Q: The target is a type II toxin-antitoxin system death-on-curing family toxin from an Acidimicrobiales bacterium: MTTTSTPTSSTKAAVLTCRLAWNHPLPDGNKRAAWAALIMFLDLNGYEWEPDPPQVDDAETAMLAVAAGDVDEAWLASWLRERTRQIGQPHSG

The starting design is an 84-residue minibinder: QSEEEARRKFVSFLAKKFGLSPEKADRIFERTMSGYKDAKEIEEFYDIIDQLDKFLKTGKYEEMSEPAKSQLLALIIAYDFANQ

This is the structural model for those sequences.
């Protein structure tokens, strides 16, 4: 659960996304709203998706798991790190 | 409403509400749309965009649907998080 690196933006993105998905009162649009918010947050922090755009089935599976409470913030942070890279930073495999 | 119309409204909304460049706003639209799987979800997002556009012009939050209110608040929260 606890990460020793400081990929602050990915961790913040996961916290944002999970809180939006878990704390909104109505299932209608909660996943949709959280997804759009995640996309904007990452773009504002200089992240690019790999692939770009992100794959719909992969994104849907992740967001459904988040909304159901089947995964936690650390899981989503890791999921994002595997699919995004920060602009201006060397990418590593 | 068409994708082209929805794109223009969403890009304008992000640019005016959050000060984003049109290029950045357009990229956000593309990436966001790629995560919506079926026509119903897409049509609902288009309706929300129309309400965001109307909100930009009127400021009348209380007249927005619950999904549109949720989307607006989620974007504001995301913006605030990004600028902390």
């Amino acid at each position: 659960m606890t990460t020793t690196s400081t990929p602050t933006s990915s961790t913040k993105a996961a916290v944002l996304t999970c809180r939006l998905a878990w704390n909104h009162p109505l299932p209608d649009g909660n996943k949709r709203a959280a997804w759009a918010a995640l996309i904007m947050f990452l773009d504002l922090n200089g992240y690019e998706w790999e692939p770009d755009p992100p794959q719909v089935d992969d994104a849907e599976t992740a967001m459904l798991a988040v909304a159901a409470g089947d995964v936690d913030e650390a899981w989503l942070a890791s999921w994002l790190r595997e699919r995004t890279r920060q602009i201006g930073q060397p990418h590593s495999g | 409403q068409s994708e082209e119309e929805a794109r223009r409204k969403f890009v304008s909304f992000l640019a005016k509400k959050f000060g984003l460049s049109p290029e950045k706003a357009d990229r956000i639209f593309e990436r966001t749309m790629s995560g919506y799987k079926d026509a119903k979800e897409i049509e609902e997002f288009y309706d929300i965009i129309d309400q965001l556009d109307k909100f930009l012009k009127t400021g009348k939050y209380e007249e927005m649907s619950e999904p549109a209110k949720s989307q607006l608040l989620a974007l504001i929260i995301a913006y605030d998080f990004a600028n902390q």

How does it sit on the target?

A: The structures and outcomes here are all computed from the predicted interface, not measured. Binder helix 2 lies across target W35, I39, M40 and D43, with binder R31 forming salt bridges to target D43 and D52. Helix 4 covers a hydrophobic patch including target L20, A33, A36, A37 and F41. Binder K37 pairs with target D57 and E60, while glutamates on helix 3 meet target K31 and R32.

Q: What does swapping the binder's L to M at position 14 do?

A: Predicted binding is about the same, so the starting design stays. Methionine reaches from helix 1 to rest against target M40, which leucine only grazes, while binder R31 loses a hydrogen bond to the backbone of target Y47.

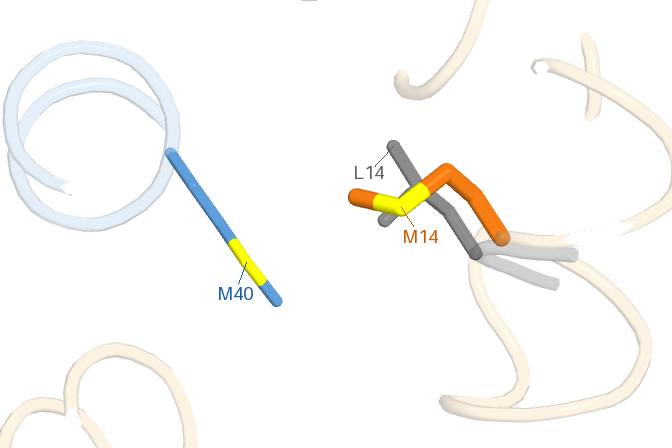
L to M at position 14 beside target M40, with the old side chain gray, the new one orange and target residues blue. Here and below, any dashes link polar atoms that lie close in one sampled model; the discussion ignores those that don't recur across predictions.

Q: How about K to Y at position 24, I to L at 77 and A to W at 78?

A: This variant is far less likely to bind, by the model, and cannot be placed reliably. Originally, binder K24 pairs with target D43, I77 touches target L20, and A78 faces target A37. Tryptophan may be too bulky there, though its effect is not isolated.

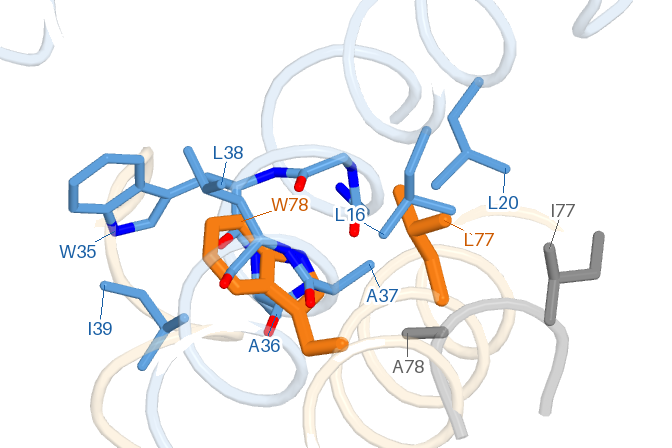
I to L at position 77 and A to W at 78, overlaid on the earlier pose near target L16, L20 and A37.

Q: And I to L at position 28, with A to Q at both 78 and 82?

A: Predicted binding is much weaker, with no dependable arrangement. In the starting design, binder I28 nestles against target I39, M40 and D43, and the alanines face target A37, F41 and L44. Larger, polar glutamines plausibly suit that greasy surface poorly.

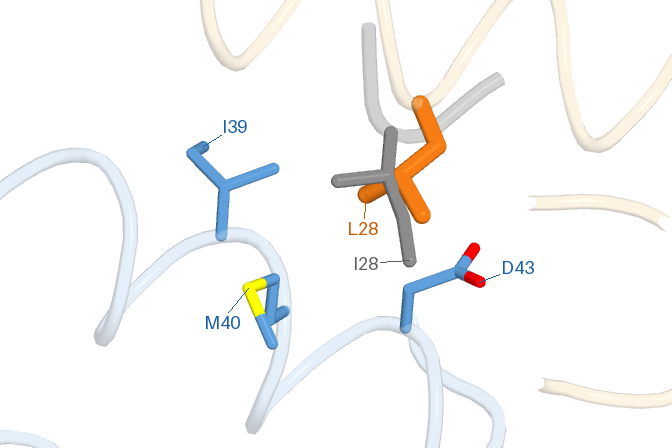
I to L at position 28, with target I39, M40 and D43.

Q: What about E to Y at position 41, F to L at 45 and L to V at 75?

A: The variant comes out far behind in the prediction, and its placement is uncertain. It removes the charge that pairs with target K31 and shrinks the side chains against target R32, A36 and M40. Any of these could matter.

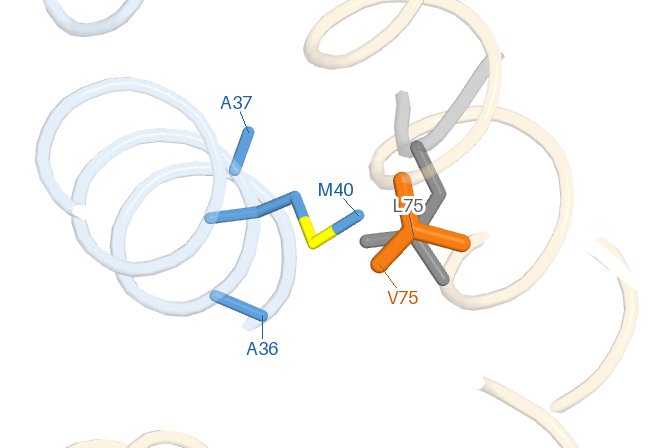
L to V at position 75, with target A36, A37 and M40.

Q: What happens with P to N at position 67?

A: The swap is predicted to be tolerated, without a gain, and is not kept. Proline on helix 4 skims target R32, and asparagine is similarly peripheral, brushing target L26, D28, G29 and R32.

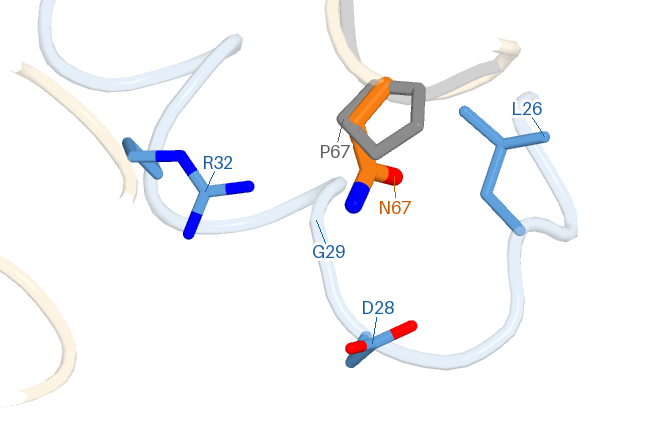
P to N at position 67, with target L26, D28, G29 and R32.

Q: And A to M at position 78, alone?

A: It is predicted to bind more weakly. Methionine reaches beyond target A37 to L16, T17, L20 and F41, but binder L75 loses target A36 and binder F81 loses target F41. Binder E41 also sits near the like-charged target E60. The added bulk seems to disturb its neighbors, despite making new contacts.

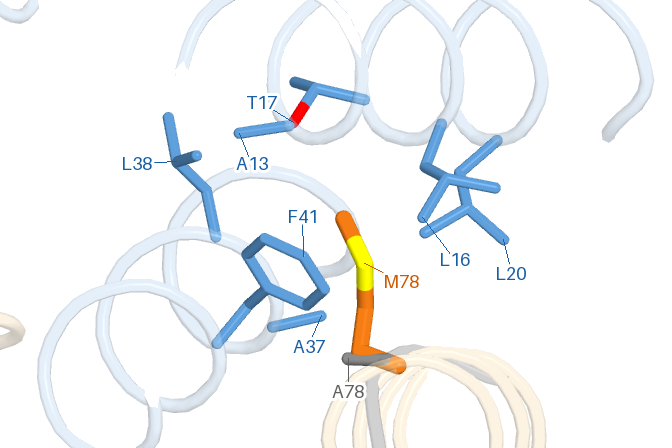
A to M at position 78, among target L16, T17, L20, A37 and F41.

Q: How does Y to F at position 36 fare with I to L at 48 and L to K at 75?

A: Together they are predicted to be very damaging, leaving no trustworthy complex. Phenylalanine lacks the hydroxyl that probably bonds binder Y36 to the backbone of target R32, a residue that binder I48 also touches. Lysine would bring a charge against target A36 and M40, which is likely costly.

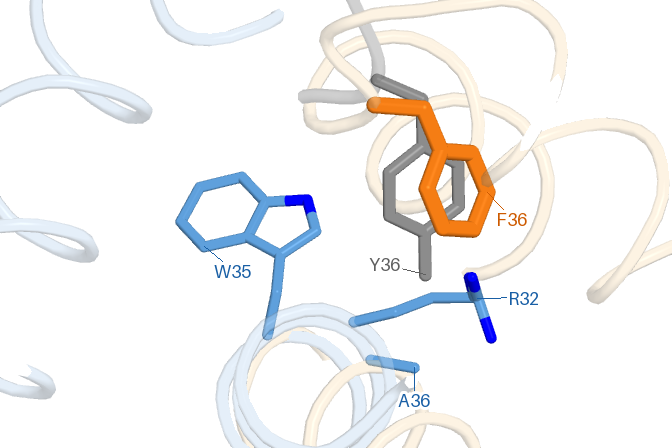
Y to F at position 36, overlaid on the earlier pose beside target R32, W35 and A36.

Q: What of S to G at position 34, K to R at 37 and E to N at 41?

A: By the model, binding is much less likely, and the new contacts are unclear. The old residues meet target P53, the D57 and E60 pair, and K31, respectively. Arginine preserves its position's charge, so a more flexible helix 2 or the lost bridge to target K31 may be responsible.

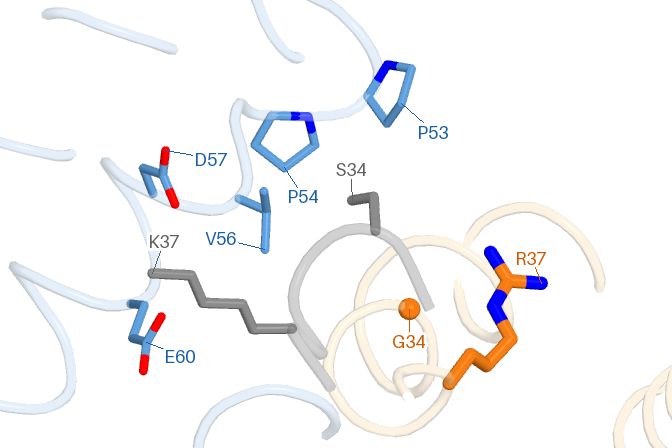
S to G at position 34 and K to R at 37, overlaid on the earlier pose near target P53, D57 and E60.

Q: And G to S at position 35, A to Q at 74 and Y to H at 79?

A: This set falls far behind in the prediction and finds no convincing fit. Binder G35 and Y79 make only glancing contact beforehand, whereas A74 sits against target L20 and A33. Glutamine might crowd that spot.

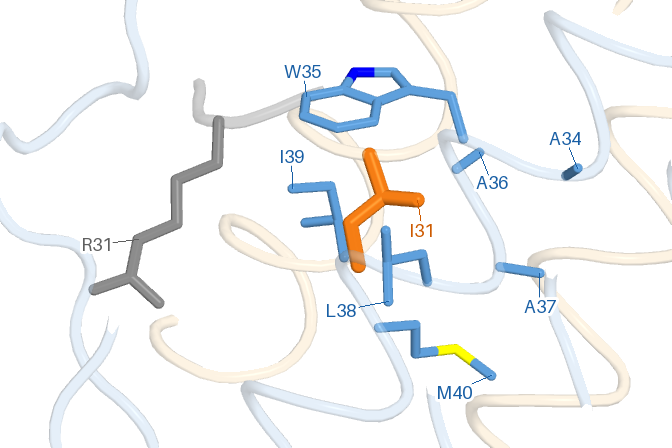
R to I at position 31, overlaid on the earlier pose near target W35, I39 and M40.

Q: That side chain is R31, though. How does R to I at position 31 do with S to I at 70 and Q to E at 71, the variant that precedes those swaps?

A: It is predicted to bind far more weakly, with no reliable placement. Isoleucine cannot reproduce binder R31's bridges to target D43 and D52, a likely cost. Glutamate would also put a charge by target A33, while binder S70 has little contact to lose.

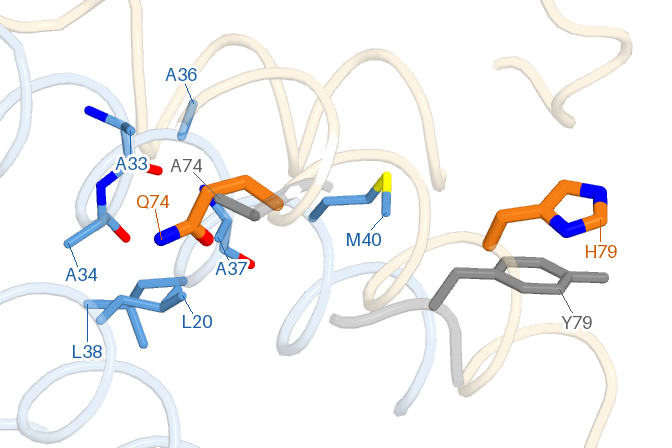
A to Q at position 74 and Y to H at 79, overlaid on the earlier pose near target L20, A33 and M40.

Q: What does L to F at position 75 do?

A: Predicted binding is stronger, making this the best design so far. The ring keeps leucine's contacts with target A36 and M40 and adds A37, apparently filling the space over the small alanines. Binder F45 also reaches target A36, though binder K37 loses its bridge to target E60.

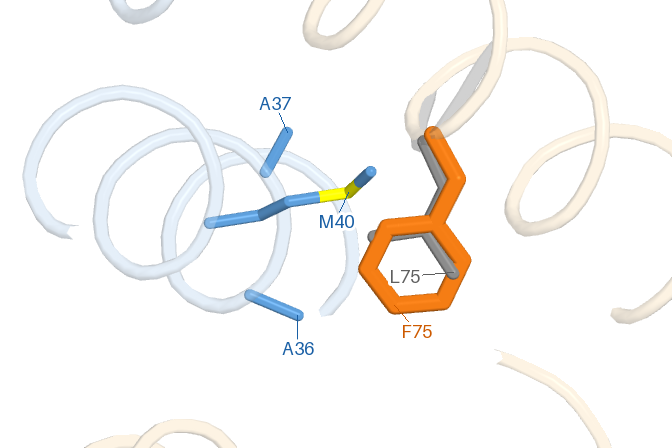
L to F at position 75, with target A36, A37 and M40.

Q: From there, what about E to N at position 41, I to V at 77 and Q to I at 84?

A: The combination is predicted to be strongly damaging. Binder N41 loses the bridge to target K31 and only brushes target R32, and binder Y36 loses its hydrogen bond to that arginine's backbone. Positions 77 and 84 have little contact either way, which suggests that position 41 matters most.

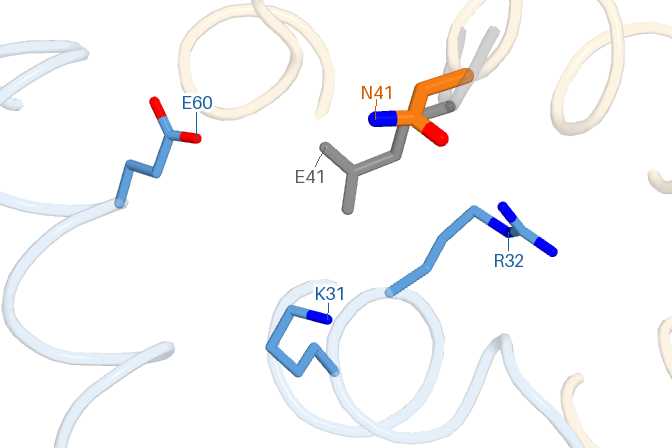
E to N at position 41, with target K31, R32 and E60.

Q: And K to S at position 24, S to V at 34 and F to L at 81?

A: This variant comes out ahead in the prediction, and all three swaps carry forward. Binder S24 hydrogen-bonds to target D43 in place of a salt bridge, and L81 retains target L16 and F41. Valine extends serine's contact with target P53 to W35, P54 and V56. That nonpolar fit may help, but binder E41 also gains a bridge to target R32, and no swap is isolated.

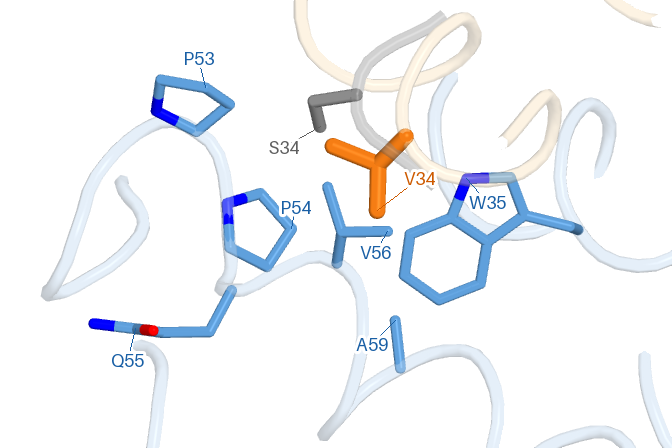
S to V at position 34, with target W35, P53, P54 and V56.

Q: What about E to R at position 30?

A: Predicted binding is essentially unchanged, so glutamate stays. It hardly reaches target P53, whereas arginine forms a salt bridge with target D52. Such a pair may add little if water competes for both charges.

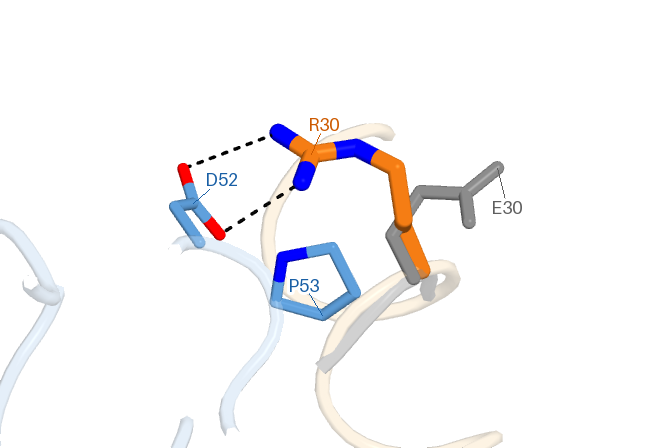
E to R at position 30, with target D52 and P53.

Q: How do S to A at position 24, V to L at 34 and P to A at 67 fare?

A: The variant is predicted to bind much more weakly. Binder A24 has no hydroxyl for target D43, L34 loses target W35 and P54, and A67 gives up the contact proline now makes with target D28. Binder R31 also slips off target P53 and P54, suggesting that helix 2 is less well seated.

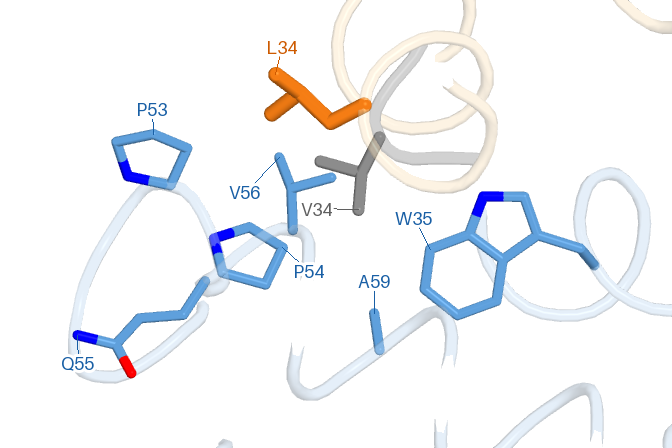
V to L at position 34, with target W35, P53, P54 and V56.

Q: What about G to L at position 35, K to R at 37 and E to L at 66?

A: This is predicted to bind more tightly and becomes the best design so far. Where glycine offers almost nothing, binder L35 lies against target R32, W35, A59, E60 and M63, and its backbone hydrogen-bonds to R32. Binder R37 bridges to target D57 and E60, where lysine only leans on E60. Position 66 trades an acid beside target P27 and D28 for leucine against L26 and P27. Each could contribute.

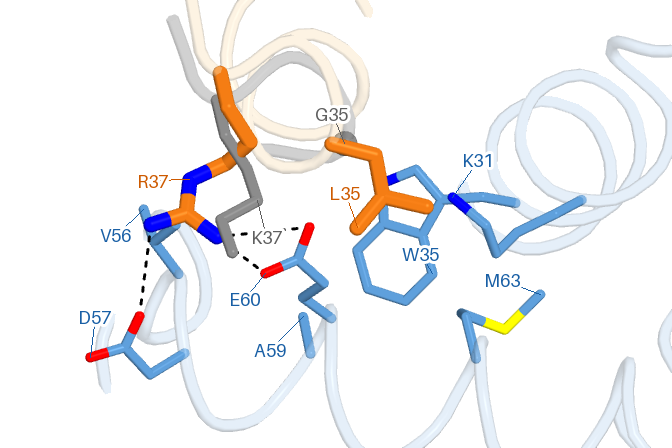
G to L at position 35 and K to R at 37, with target W35, D57, E60 and M63.

Q: And R to K at position 37, Q to I at 71 and F to L at 75?

A: It comes out about level in the prediction and is not kept. Lysine holds the bridge to target E60 but loses D57. Binder I71 still meets target A33, and L75 still covers target A36 and M40. New contacts, including a bridge from binder E44 to target R32, may offset any losses.

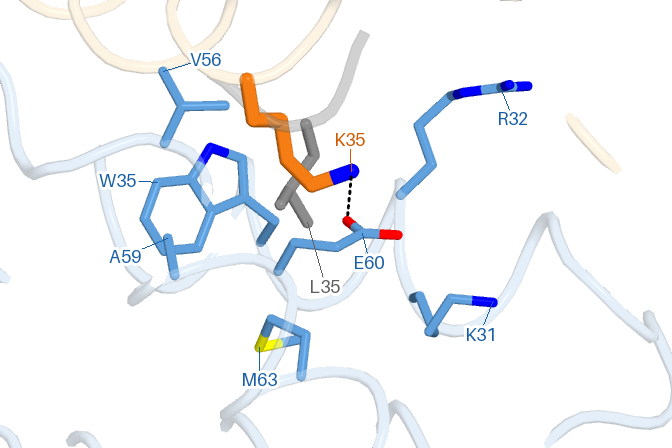
L to K at position 35, with target R32, W35, E60 and M63.

Q: What of the variant just before that one, with R to I at position 27, L to K at 35 and A to G at 74?

A: Predicted binding is far weaker than for the same best design so far. Binder I27 forfeits a salt bridge to target D43, K35 retains only target W35 of leucine's partners, and G74 loses target A33. Binder S24 also loses its hydrogen bond to target D43. Lysine probably suits this largely nonpolar spot poorly, though the swaps may share the blame.

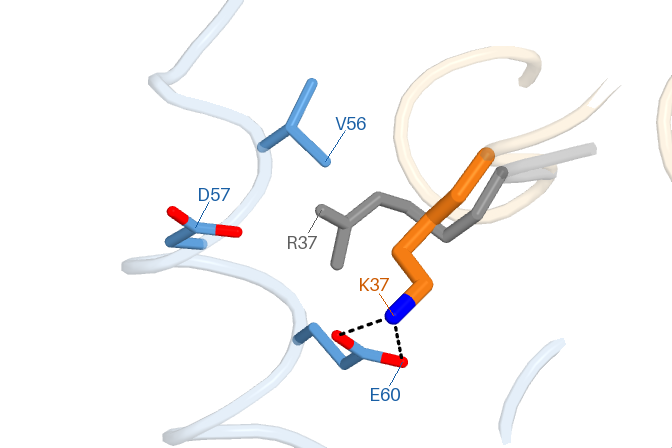
R to K at position 37, with target V56, D57 and E60.

Q: Which design is best overall?

A: It carries K to S at position 24, S to V at 34, G to L at 35, K to R at 37, E to L at 66, L to F at 75 and F to L at 81. Its predicted binding is far stronger than the starting design's, and its interface is modelled with confidence.

Its sequence is: QSEEEARRKFVSFLAKKFGLSPESADRIFERTMVLYRDAKEIEEFYDIIDQLDKFLKTGKYEEMSLPAKSQLLAFIIAYDLANQ

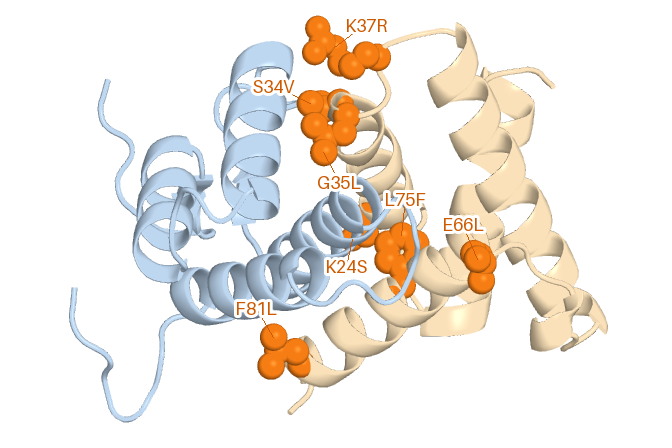
The whole final complex, with the target pale blue, the binder pale orange and side chains that differ from the start as orange spheres.

Q: What does this target want from a binder?

A: The predictions favor nonpolar side chains sized to their sites: binder V34 and L35 around target W35, I28 against target I39 and M40, and L66 by target L26 and P27. Position 75 favors phenylalanine over target A36 and M40, though leucine is tolerated alongside other swaps. Alanine suits binder positions 74, 78 and 82.

Around that core, they favor polar partners: binder S24, R27 and R31 for target D43, a positive residue at 37 for target E60, and E41 near target K31 and R32. They disfavor bulk at binder position 78 and, less certainly because the evidence comes from combined swaps, lysine at 35 or 75 and loss of the charges at 31 or 41.